The target is a bacterial RusA family crossover junction endodeoxyribonuclease, a type of enzyme that cuts four-way DNA junctions. The site is a largely helical surface where hydrophobic side chains lie among acidic ones, and the binder is a nanobody.

Target sequence: MIELPITPVPKPRMTRADRWKQRECVIRYWEFKDNIRSEFHDNNYTFPVPAHVIFLMPIPQSWSQKKQQKMLGQPHLQRPDKDNLEKAILDALFEEDSHVWDGRVSKFWSRTGKILIKEITPCCYIFD

Starting nanobody: QVQLVETGGGLVQAGGSLRLSCAASGRTFSIRIMAWFRQAPGTEREFVALIIRYGRTYYADSVKGRFVISRDNDKNMAYLQMNSLKSEDTAIYYCGAKDRDTPHPFTSEKAYDYWGQGTQVTVSS

Computed backbone of the complex, before any changes:
């Protein structure tokens, strides 16, 4: 199982000219991709196909301690969307990702931001 | 556990050029972003330029087109090539480095975990 101590970042929407806030999202996205590449290179990881990619989203510090404890480990039911998170990590690893034909993506609340990647059994679709 | 040392400051005439160097030592493999900030007397430290590990750069509008940041990961060095210098560029220039996630913007000094002692750049007319 691959464990990346990297807070998940979605691919940003590039619909306007650079502003400080929009440029910050772009800088965070490029820095995220660099961190993913470094972790894979430094640990000699290979992205498994098919994989279960699990995004661990950090709990906001502004929540009450009761809410933080309640939400820990629960499904993350907010933006960013899981498809945008998946796209960001695949964009970091591959020029083209058509070989990634199967997998699972989940996101949960966590104490710290992490990405877990584990190999799973391929879907057994039976052609009749 | 990262130490940063700036060199290359000095006195230069307006329109001239200067190259600053920032040498990193210690746990340098963990450095994600290197940046230059500057501080003139009576002002707060202001963002100049940053470079991420694999070379993408970002500049303050006041220096864009005149300054070039670069990085040598093998030597653990960052550089700031300053061209077409103006008197308003006079400041102490600080090298900063970041090795972990931050809620602060990367153009804020609060985003950076390590700082050098600074090097003086003085631009005369």
């Amino acid at each position: 199982m691959i464990e990346l101590p990297i807070t998940p970042v979605p691919k940003p929407r590039m619909t306007r000219a650079d502003r400080w806030k929009q440029r910050e999202c772009v800088i965070r996205y490029w820095e995220f991709k660099d961190n993913i590449r470094s972790e894979f290179h430094d640990n000699n990881y290979t992205f498994p196909v098919p994989a279960h990619v699990i995004f661990l989203m950090p709990i906001p510090q502004s929540w009450s301690q009761k809410k933080q404890q309640k939400m820990l480990g629960q499904p993350h039911l907010q933006r960013p969307d899981k498809d945008n998170l998946e796209k960001a990590i695949l964009d970091a690893l591959f020029e083209e990702d058509s070989h990634v034909w199967d997998g699972r993506v989940s996101k949960f609340w966590s104490r710290t931001g992490k990405i877990l990647i584990k190999e799973i059994t391929p879907c057994c679709y039976i052609f009749d | 556990q990262v130490q940063l040392v700036e060199t290359g400051g000095g006195l230069v005439q307006a329109g001239g050029s200067l190259r600053l160097s920032c040498a990193a030592s210690g746990r340098t493999f963990s450095i994600r972003i290197m940046a230059w900030f500057r501080q003139a007397p009576g002002t707060e430290r202001e963002f100049v330029a940053l470079i991420i590990r694999y070379g993408r750069t970002y500049y303050a509008d006041s220096v864009k087109g005149r300054f070039v940041i670069s990085r040598d990961n093998d030597k653990n060095m960052a550089y700031l090539q300053m061209n077409s210098l103006k008197s308003e560029d006079t400041a102490i220039y600080y090298c900063g480095a970041k090795d972990r996630d931050t809620p602060h913007p990367f153009t804020s000094e609060k985003a950076y975990d390590y700082w050098g002692q600074g090097t003086q750049v003085t631009v005369s007319s």

At the outset, CDR1 meets target Glu31 and Asn35, CDR2 lies along target Ile27, Trp30, Asp34 and Ser38, and CDR3 covers the area around target Arg28. Numbering is sequential along each chain, and residues belong to the binder unless marked as the target's. All structures and outcomes here are computed predictions, not laboratory measurements. Each variant is compared with its parent, the best design so far.

## Variant 1

Problem: With Arg32→Lys + Phe106→Gly, is binding tightened or loosened?

Solution: Loosened, the prediction suggests. In CDR1, Arg32 forms a salt bridge with target Glu31, while Phe106 in CDR3 rests against target Ile27, Arg28 and Glu31. The variant cannot be placed reliably. Lost ring packing or lysine's shorter reach could be responsible.

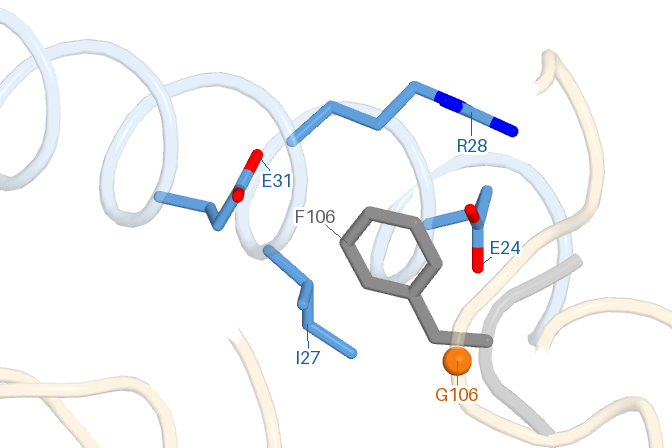
Phe106→Gly is laid onto the parent's pose, with the old side chain gray, the new residue orange and target Glu24, Ile27, Arg28 and Glu31 blue. Dashes in these pictures mark polar contacts in a single prediction; the description keeps to bonds found in a majority of the models.

## Variant 2

Problem: If Ile52→Ser + Pro105→Phe were the only differences, would binding stay the same?

Solution: No, it is predicted to decrease. Ile52 in CDR2 leans on target Trp30 and Asp34, while Pro105 in CDR3 grazes target Glu24 and Arg28. No dependable pose emerges, perhaps because serine offers less hydrophobic surface or losing proline relaxes the loop.

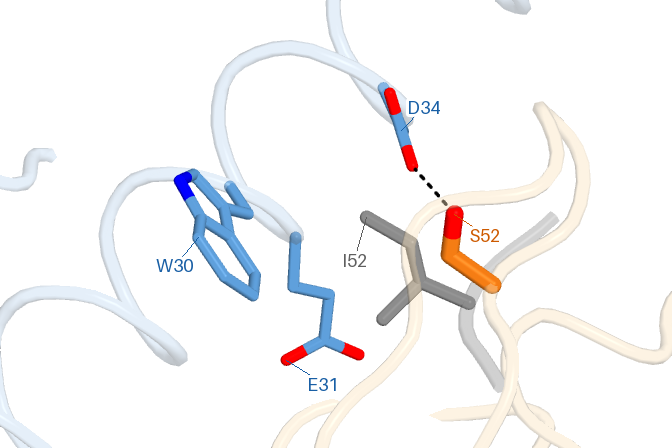
Ile52→Ser appears beside target Trp30, Glu31 and Asp34.

## Variant 3

Problem: Does Phe106→Tyr compromise binding?

Solution: Yes, modelled binding weakens. The edit only adds a hydroxyl, yet the binder's placement becomes uncertain. In this parent, the space by target Ile27, Arg28 and Glu31 may not accommodate it.

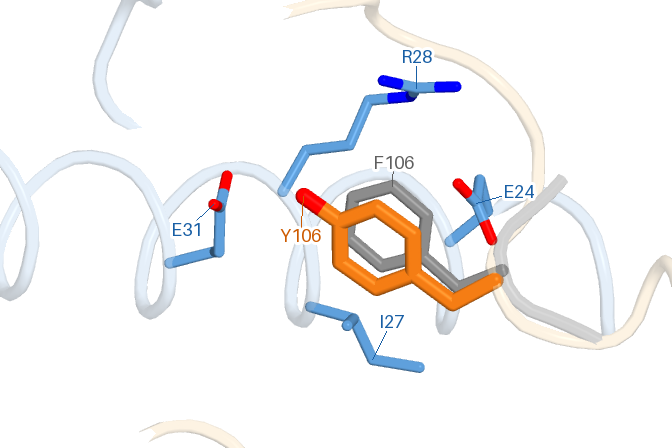
Phe106→Tyr is overlaid on the parent's pose near target Ile27, Arg28 and Glu31.

## Variant 4

Problem: Is Arg53→Gln a gain, a loss or a wash?

Solution: A predicted loss. Arg53 in CDR2 lies against target Ser38 and hydrogen-bonds to it. Glutamine gives no convincing pose, suggesting that length or positive charge matters on this acidic helix.

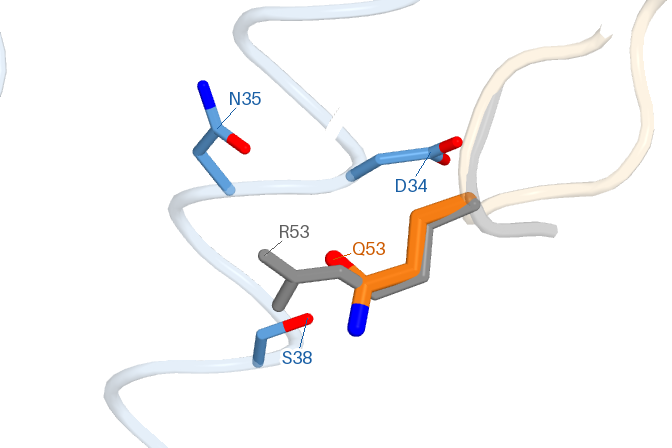
Arg53→Gln is overlaid on the parent's pose near target Asp34, Asn35 and Ser38.

## Variant 5

Problem: Does Ile33→Lys + Ile52→Phe tighten or loosen binding?

Solution: It tightens predicted binding greatly, and this variant becomes the parent. In CDR1, Lys33 forms a salt bridge with target Glu31, which isoleucine only leaned on. Phe52 spreads across target Ile27 and Glu31 as well as Trp30 and Asp34. Charge pairing and broader packing both plausibly help, though their shares cannot be separated.

The pose also shifts. Arg32 now pairs with target Glu39, while Lys98 loses its salt bridge to target Glu31 and Tyr54 its hydrogen bond to target Ser38.

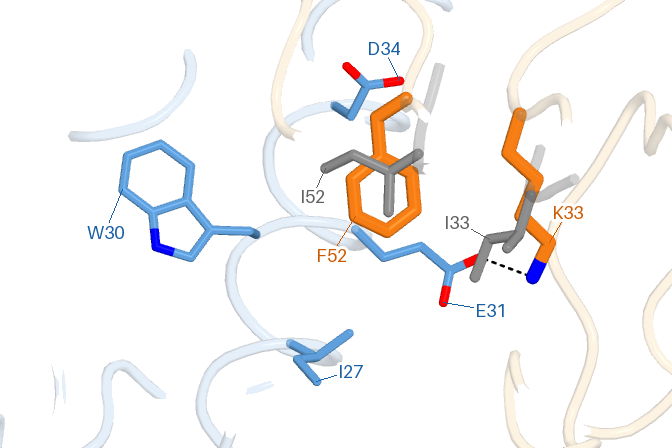
Ile33→Lys + Ile52→Phe is shown with target Ile27, Trp30, Glu31 and Asp34.

## Variant 6

Problem: With only Arg53→Lys, would binding remain the same?

Solution: No, computed binding falls sharply. Arg53 now hydrogen-bonds to target Ser38 and His41 and forms a salt bridge with target Asp42. Lysine keeps the charge but yields no reliable pose, so arginine's branched tip, able to engage several partners, probably matters.

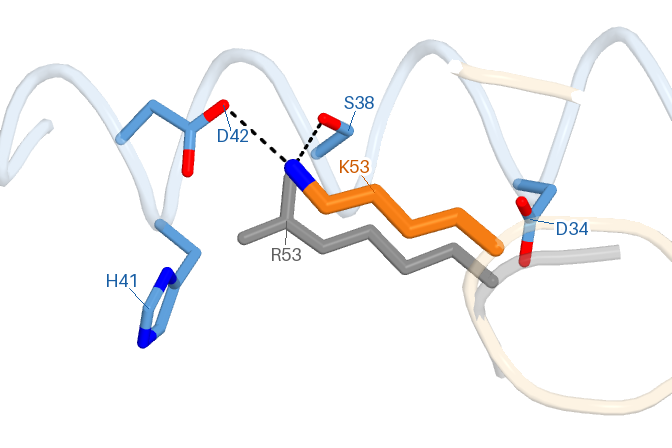
Arg53→Lys appears beside target Asp34, Ser38, His41 and Asp42.

## Variant 7

Problem: Does Phe106→Tyr compromise binding in the current parent?

Solution: No, it is a predicted improvement and is carried forward. In the shifted pose, Phe106 touches only target Ile27. Tyrosine also reaches target Glu24, and Arg32 gains a hydrogen bond to target Asn35. The same edit hurt earlier, so its value seems to depend on the pose.

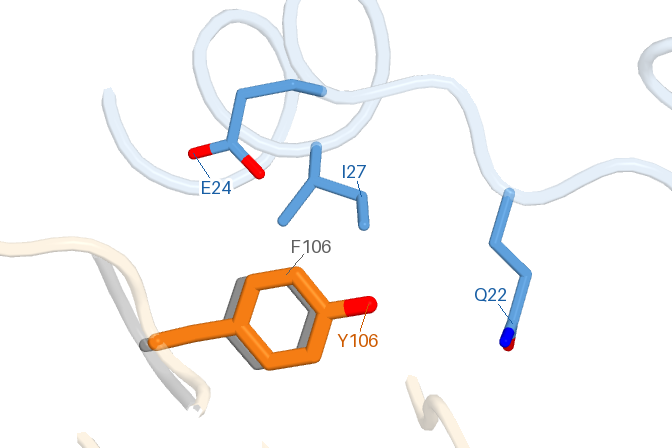
Phe106→Tyr is shown with target Gln22, Glu24 and Ile27.

## Variant 8

Problem: A quick check on Phe29→Asn + Tyr54→Gln: gain, loss or wash?

Solution: A large predicted loss. Phe29 in CDR1 only brushes target Asp42, but Tyr54 in CDR2 covers target Asp34, Arg37 and Ser38. The variant finds no settled placement. Swapping rings for amides may cost interface packing, support for CDR1, or both.

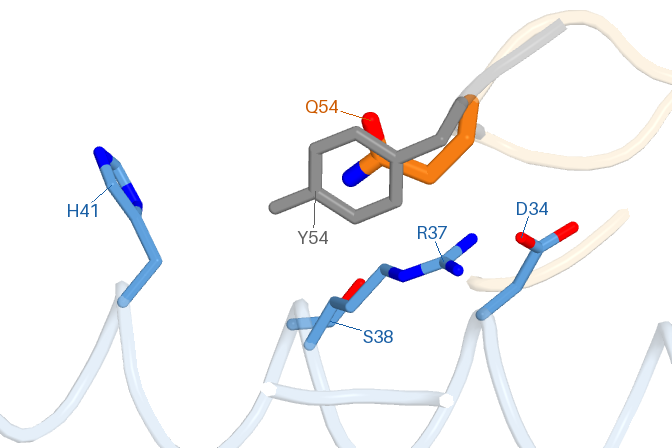
Tyr54→Gln appears beside target Asp34, Arg37, Ser38 and His41.

## Variant 9

Problem: With Tyr106→Asp, is binding tightened or loosened?

Solution: Much loosened, according to the prediction. No trustworthy pose remains. Aspartate replaces a ring resting on target Glu24 and Ile27 with a negative charge, which that glutamate may repel.

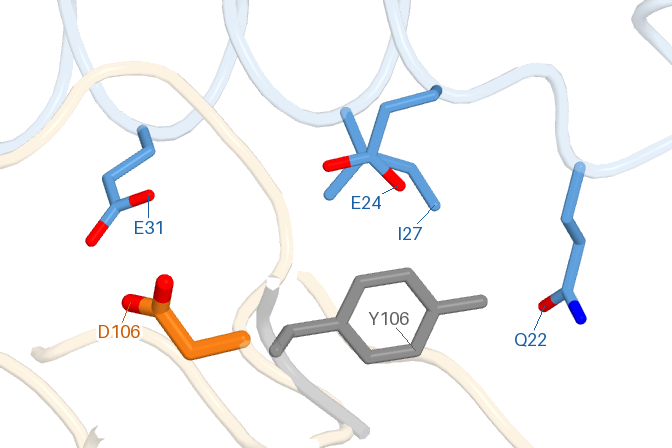
Tyr106→Asp is overlaid on the parent's pose near target Glu24, Ile27 and Glu31.

## Variant 10

Problem: Would Arg32→Gln + Tyr58→Leu leave binding unchanged?

Solution: No, it is expected to drop steeply. Gln32 hydrogen-bonds to target Asp34, Asn35 and Ser38, but the salt bridge with target Glu39 is gone. In CDR2, Leu58 keeps target Ile27 and loses target Gln22, while Phe52 slips off target Ile27. The added hydrogen bonds and a new salt bridge from Arg100 to target Asp42 apparently cannot compensate.

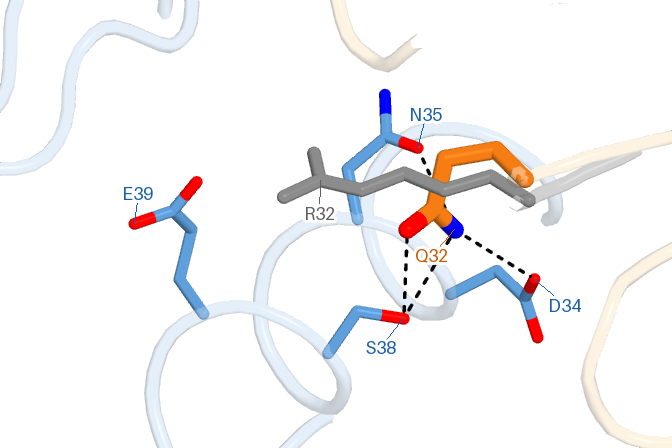
Arg32→Gln is shown with target Asp34, Asn35, Ser38 and Glu39.

## Variant 11

Problem: Does Arg56→Leu + Thr102→Ile compromise binding?

Solution: Yes, severely in the prediction. Arg56 in CDR2 lies against target Trp30, while Thr102 in CDR3 skims target Arg28 and Glu31. The variant's placement is uncertain. Leucine may forfeit an attraction between a cation and an aromatic ring, or isoleucine may sit poorly among charges.

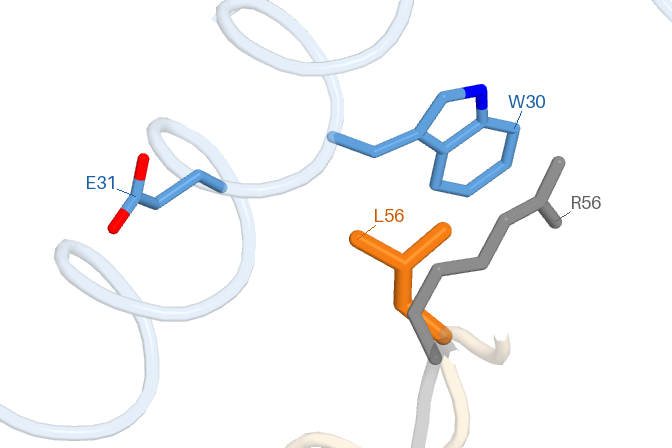
Arg56→Leu appears beside target Trp30 and Glu31.

## Variant 12

Problem: Is Arg32→Lys + Tyr106→Gln a gain, a loss or a wash?

Solution: A large computed loss, with no reliable pose. Lysine may fail to span target Asn35 and Glu39 as arginine does, and glutamine puts a polar group beside target Ile27. Either could contribute.

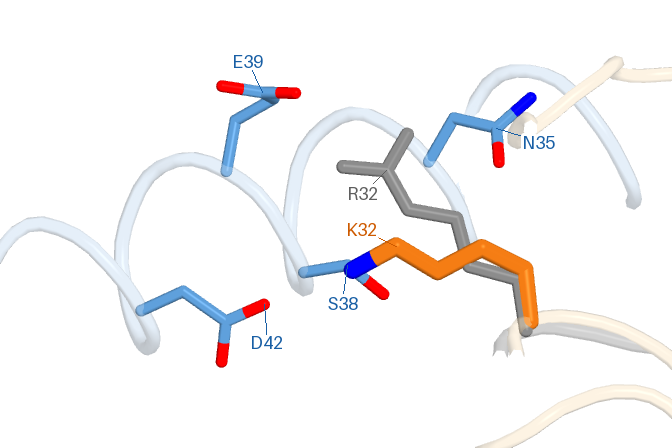
Arg32→Lys is overlaid on the parent's pose near target Asn35, Ser38 and Glu39.

## Variant 13

Problem: Does Tyr59→Thr + Tyr106→Ala tighten or loosen binding?

Solution: It tightens modelled binding, and both edits pass into the parent. In CDR2, Tyr59 makes a backbone hydrogen bond with target Gln22, whereas Thr59 has no lasting contact. Ala106 gives up tyrosine's packing and merely grazes target Ile27 and Glu31. These contacts do not explain the gain.

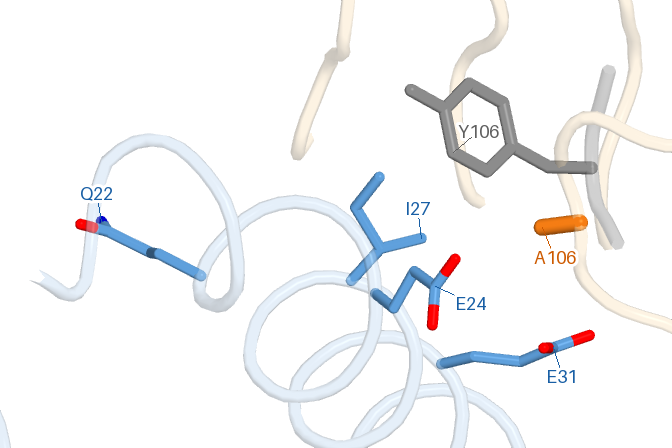
Tyr106→Ala is shown with target Gln22, Glu24, Ile27 and Glu31.

## Variant 14

Problem: If Phe52→Val + Arg56→Lys were the only differences, would binding stay the same?

Solution: No, predicted binding decreases greatly. Val52 keeps target Asp34 but loses target Ile27, Trp30 and Glu31, while Lys56 still rests on target Trp30. The missing ring looks the likelier cause, although neither edit is tested alone.

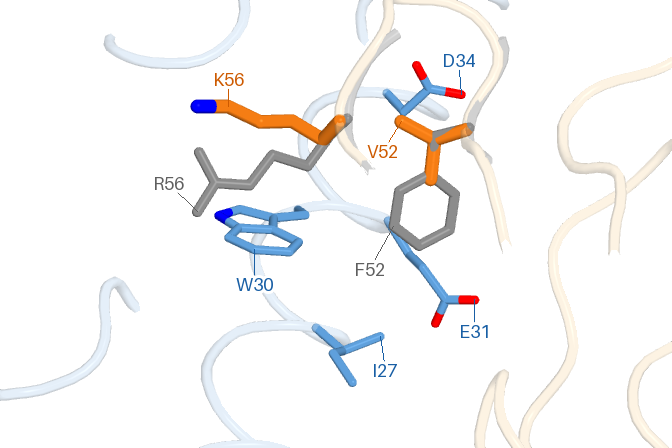
Phe52→Val + Arg56→Lys appears beside target Ile27, Trp30, Glu31 and Asp34.

## Variant 15

Problem: Does Lys33→Ile + Ala106→Leu compromise binding?

Solution: Yes, computed binding is far weaker. Ile33 still touches target Glu31 but cannot pair with its charge. Leu106 adds packing against target Ile27 and Glu31, and Lys98 regains its salt bridge, yet Arg32, Tyr54 and Asp101 each lose packing. Losing the charge at 33 may be costly, or leucine may nudge the interface out of place.

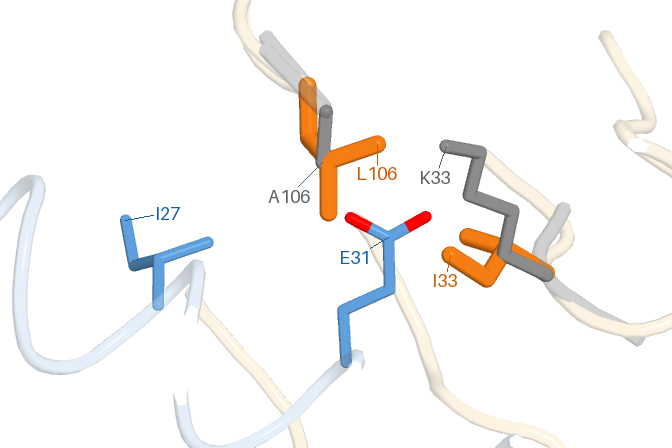
Lys33→Ile + Ala106→Leu is shown with target Ile27 and Glu31.

## Variant 16

Problem: A quick check on Phe52→Arg + Tyr58→Glu: gain, loss or wash?

Solution: A heavy predicted loss. Both parent rings rest on target Ile27 and Trp30, and the variant has no convincing placement. Charged side chains are probably poor covers for this hydrophobic patch.

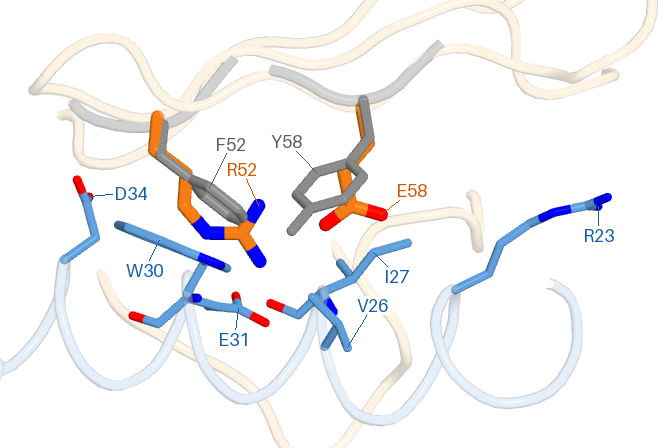
Phe52→Arg + Tyr58→Glu is overlaid on the parent's pose near target Ile27, Trp30, Glu31 and Asp34.

## Variant 17

Problem: With Arg32→Gln + Phe52→Lys, is binding tightened or loosened?

Solution: Greatly loosened in the prediction, with no dependable pose. Glutamine cannot form the salt bridge with target Glu39. Lysine at 52 has target acids nearby, but probably cannot replace a flat ring against target Ile27 and Trp30.

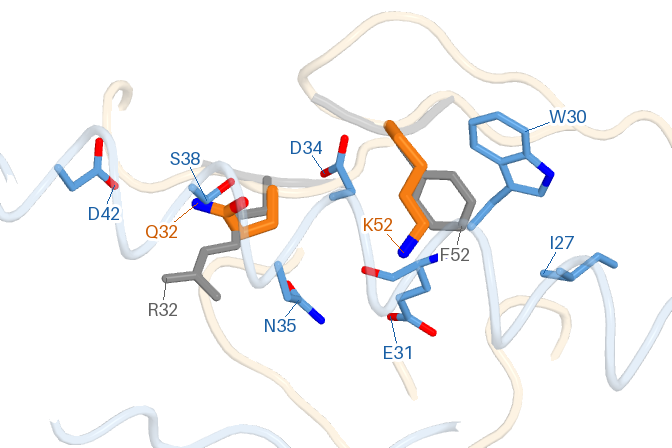
Arg32→Gln + Phe52→Lys is overlaid on the parent's pose near target Ile27, Trp30, Asp34, Asn35 and Ser38.

## Variant 18

Problem: Would Phe29→Tyr + Tyr54→Leu leave binding unchanged?

Solution: No, it is expected to decrease. Position 29 still only brushes target Asp42. Leu54 keeps the backbone hydrogen bond to target Asp34 and lies against target Asp34 and Arg37, but no longer covers target Ser38. That smaller footprint may explain the decline.

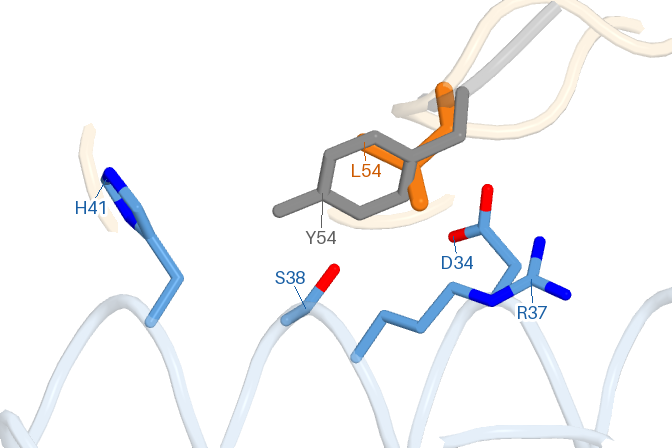
Tyr54→Leu appears beside target Asp34, Arg37, Ser38 and His41.

## The resulting design

The best design is variant 13, which carries Ile33→Lys + Ile52→Phe + Tyr59→Thr + Phe106→Ala relative to the start. It is predicted to bind far better than the starting nanobody, and its interface is modelled with confidence.

Final sequence: QVQLVETGGGLVQAGGSLRLSCAASGRTFSIRKMAWFRQAPGTEREFVALIFRYGRTYTADSVKGRFVISRDNDKNMAYLQMNSLKSEDTAIYYCGAKDRDTPHPATSEKAYDYWGQGTQVTVSS

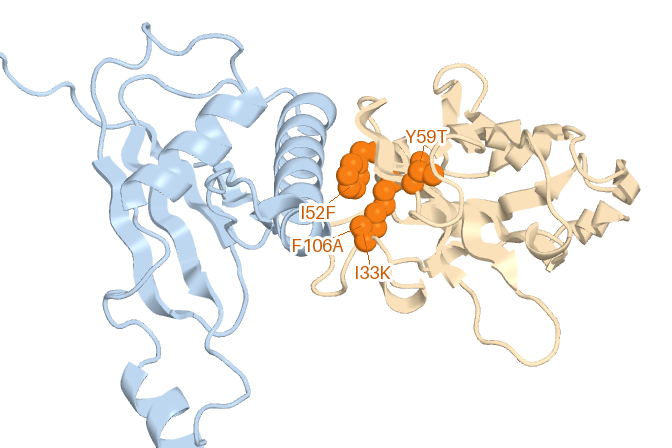
The final complex shows the target in pale blue and the binder in pale orange, with side chains that differ from the start as orange spheres.

## What this target wants

The predictions favor positive side chains matched to the helix's acids: Lys33 with target Glu31, Arg32 with target Glu39, and Arg53 with target Asp42. The evidence is cleanest at 53, where neither lysine nor glutamine substitutes for arginine.

They also favor aromatic rings in CDR2, with Phe52 and Tyr58 over target Ile27 and Trp30, and Tyr54 along target Asp34, Arg37 and Ser38. Arg56 adds cover on target Trp30. These preferences are inferred from paired edits. In CDR3, the unedited Asp101 links to target Thr7, Arg28 and Asn35, despite lying near the like charge of target Glu31. Position 106 depends on context and can be as small as alanine, at least alongside Thr59.

The predictions disfavor an acid at 106, and variants that shrink or charge position 52, remove the rings at 54 or 58, or replace the basic residues at 32, 33, 53 or 56.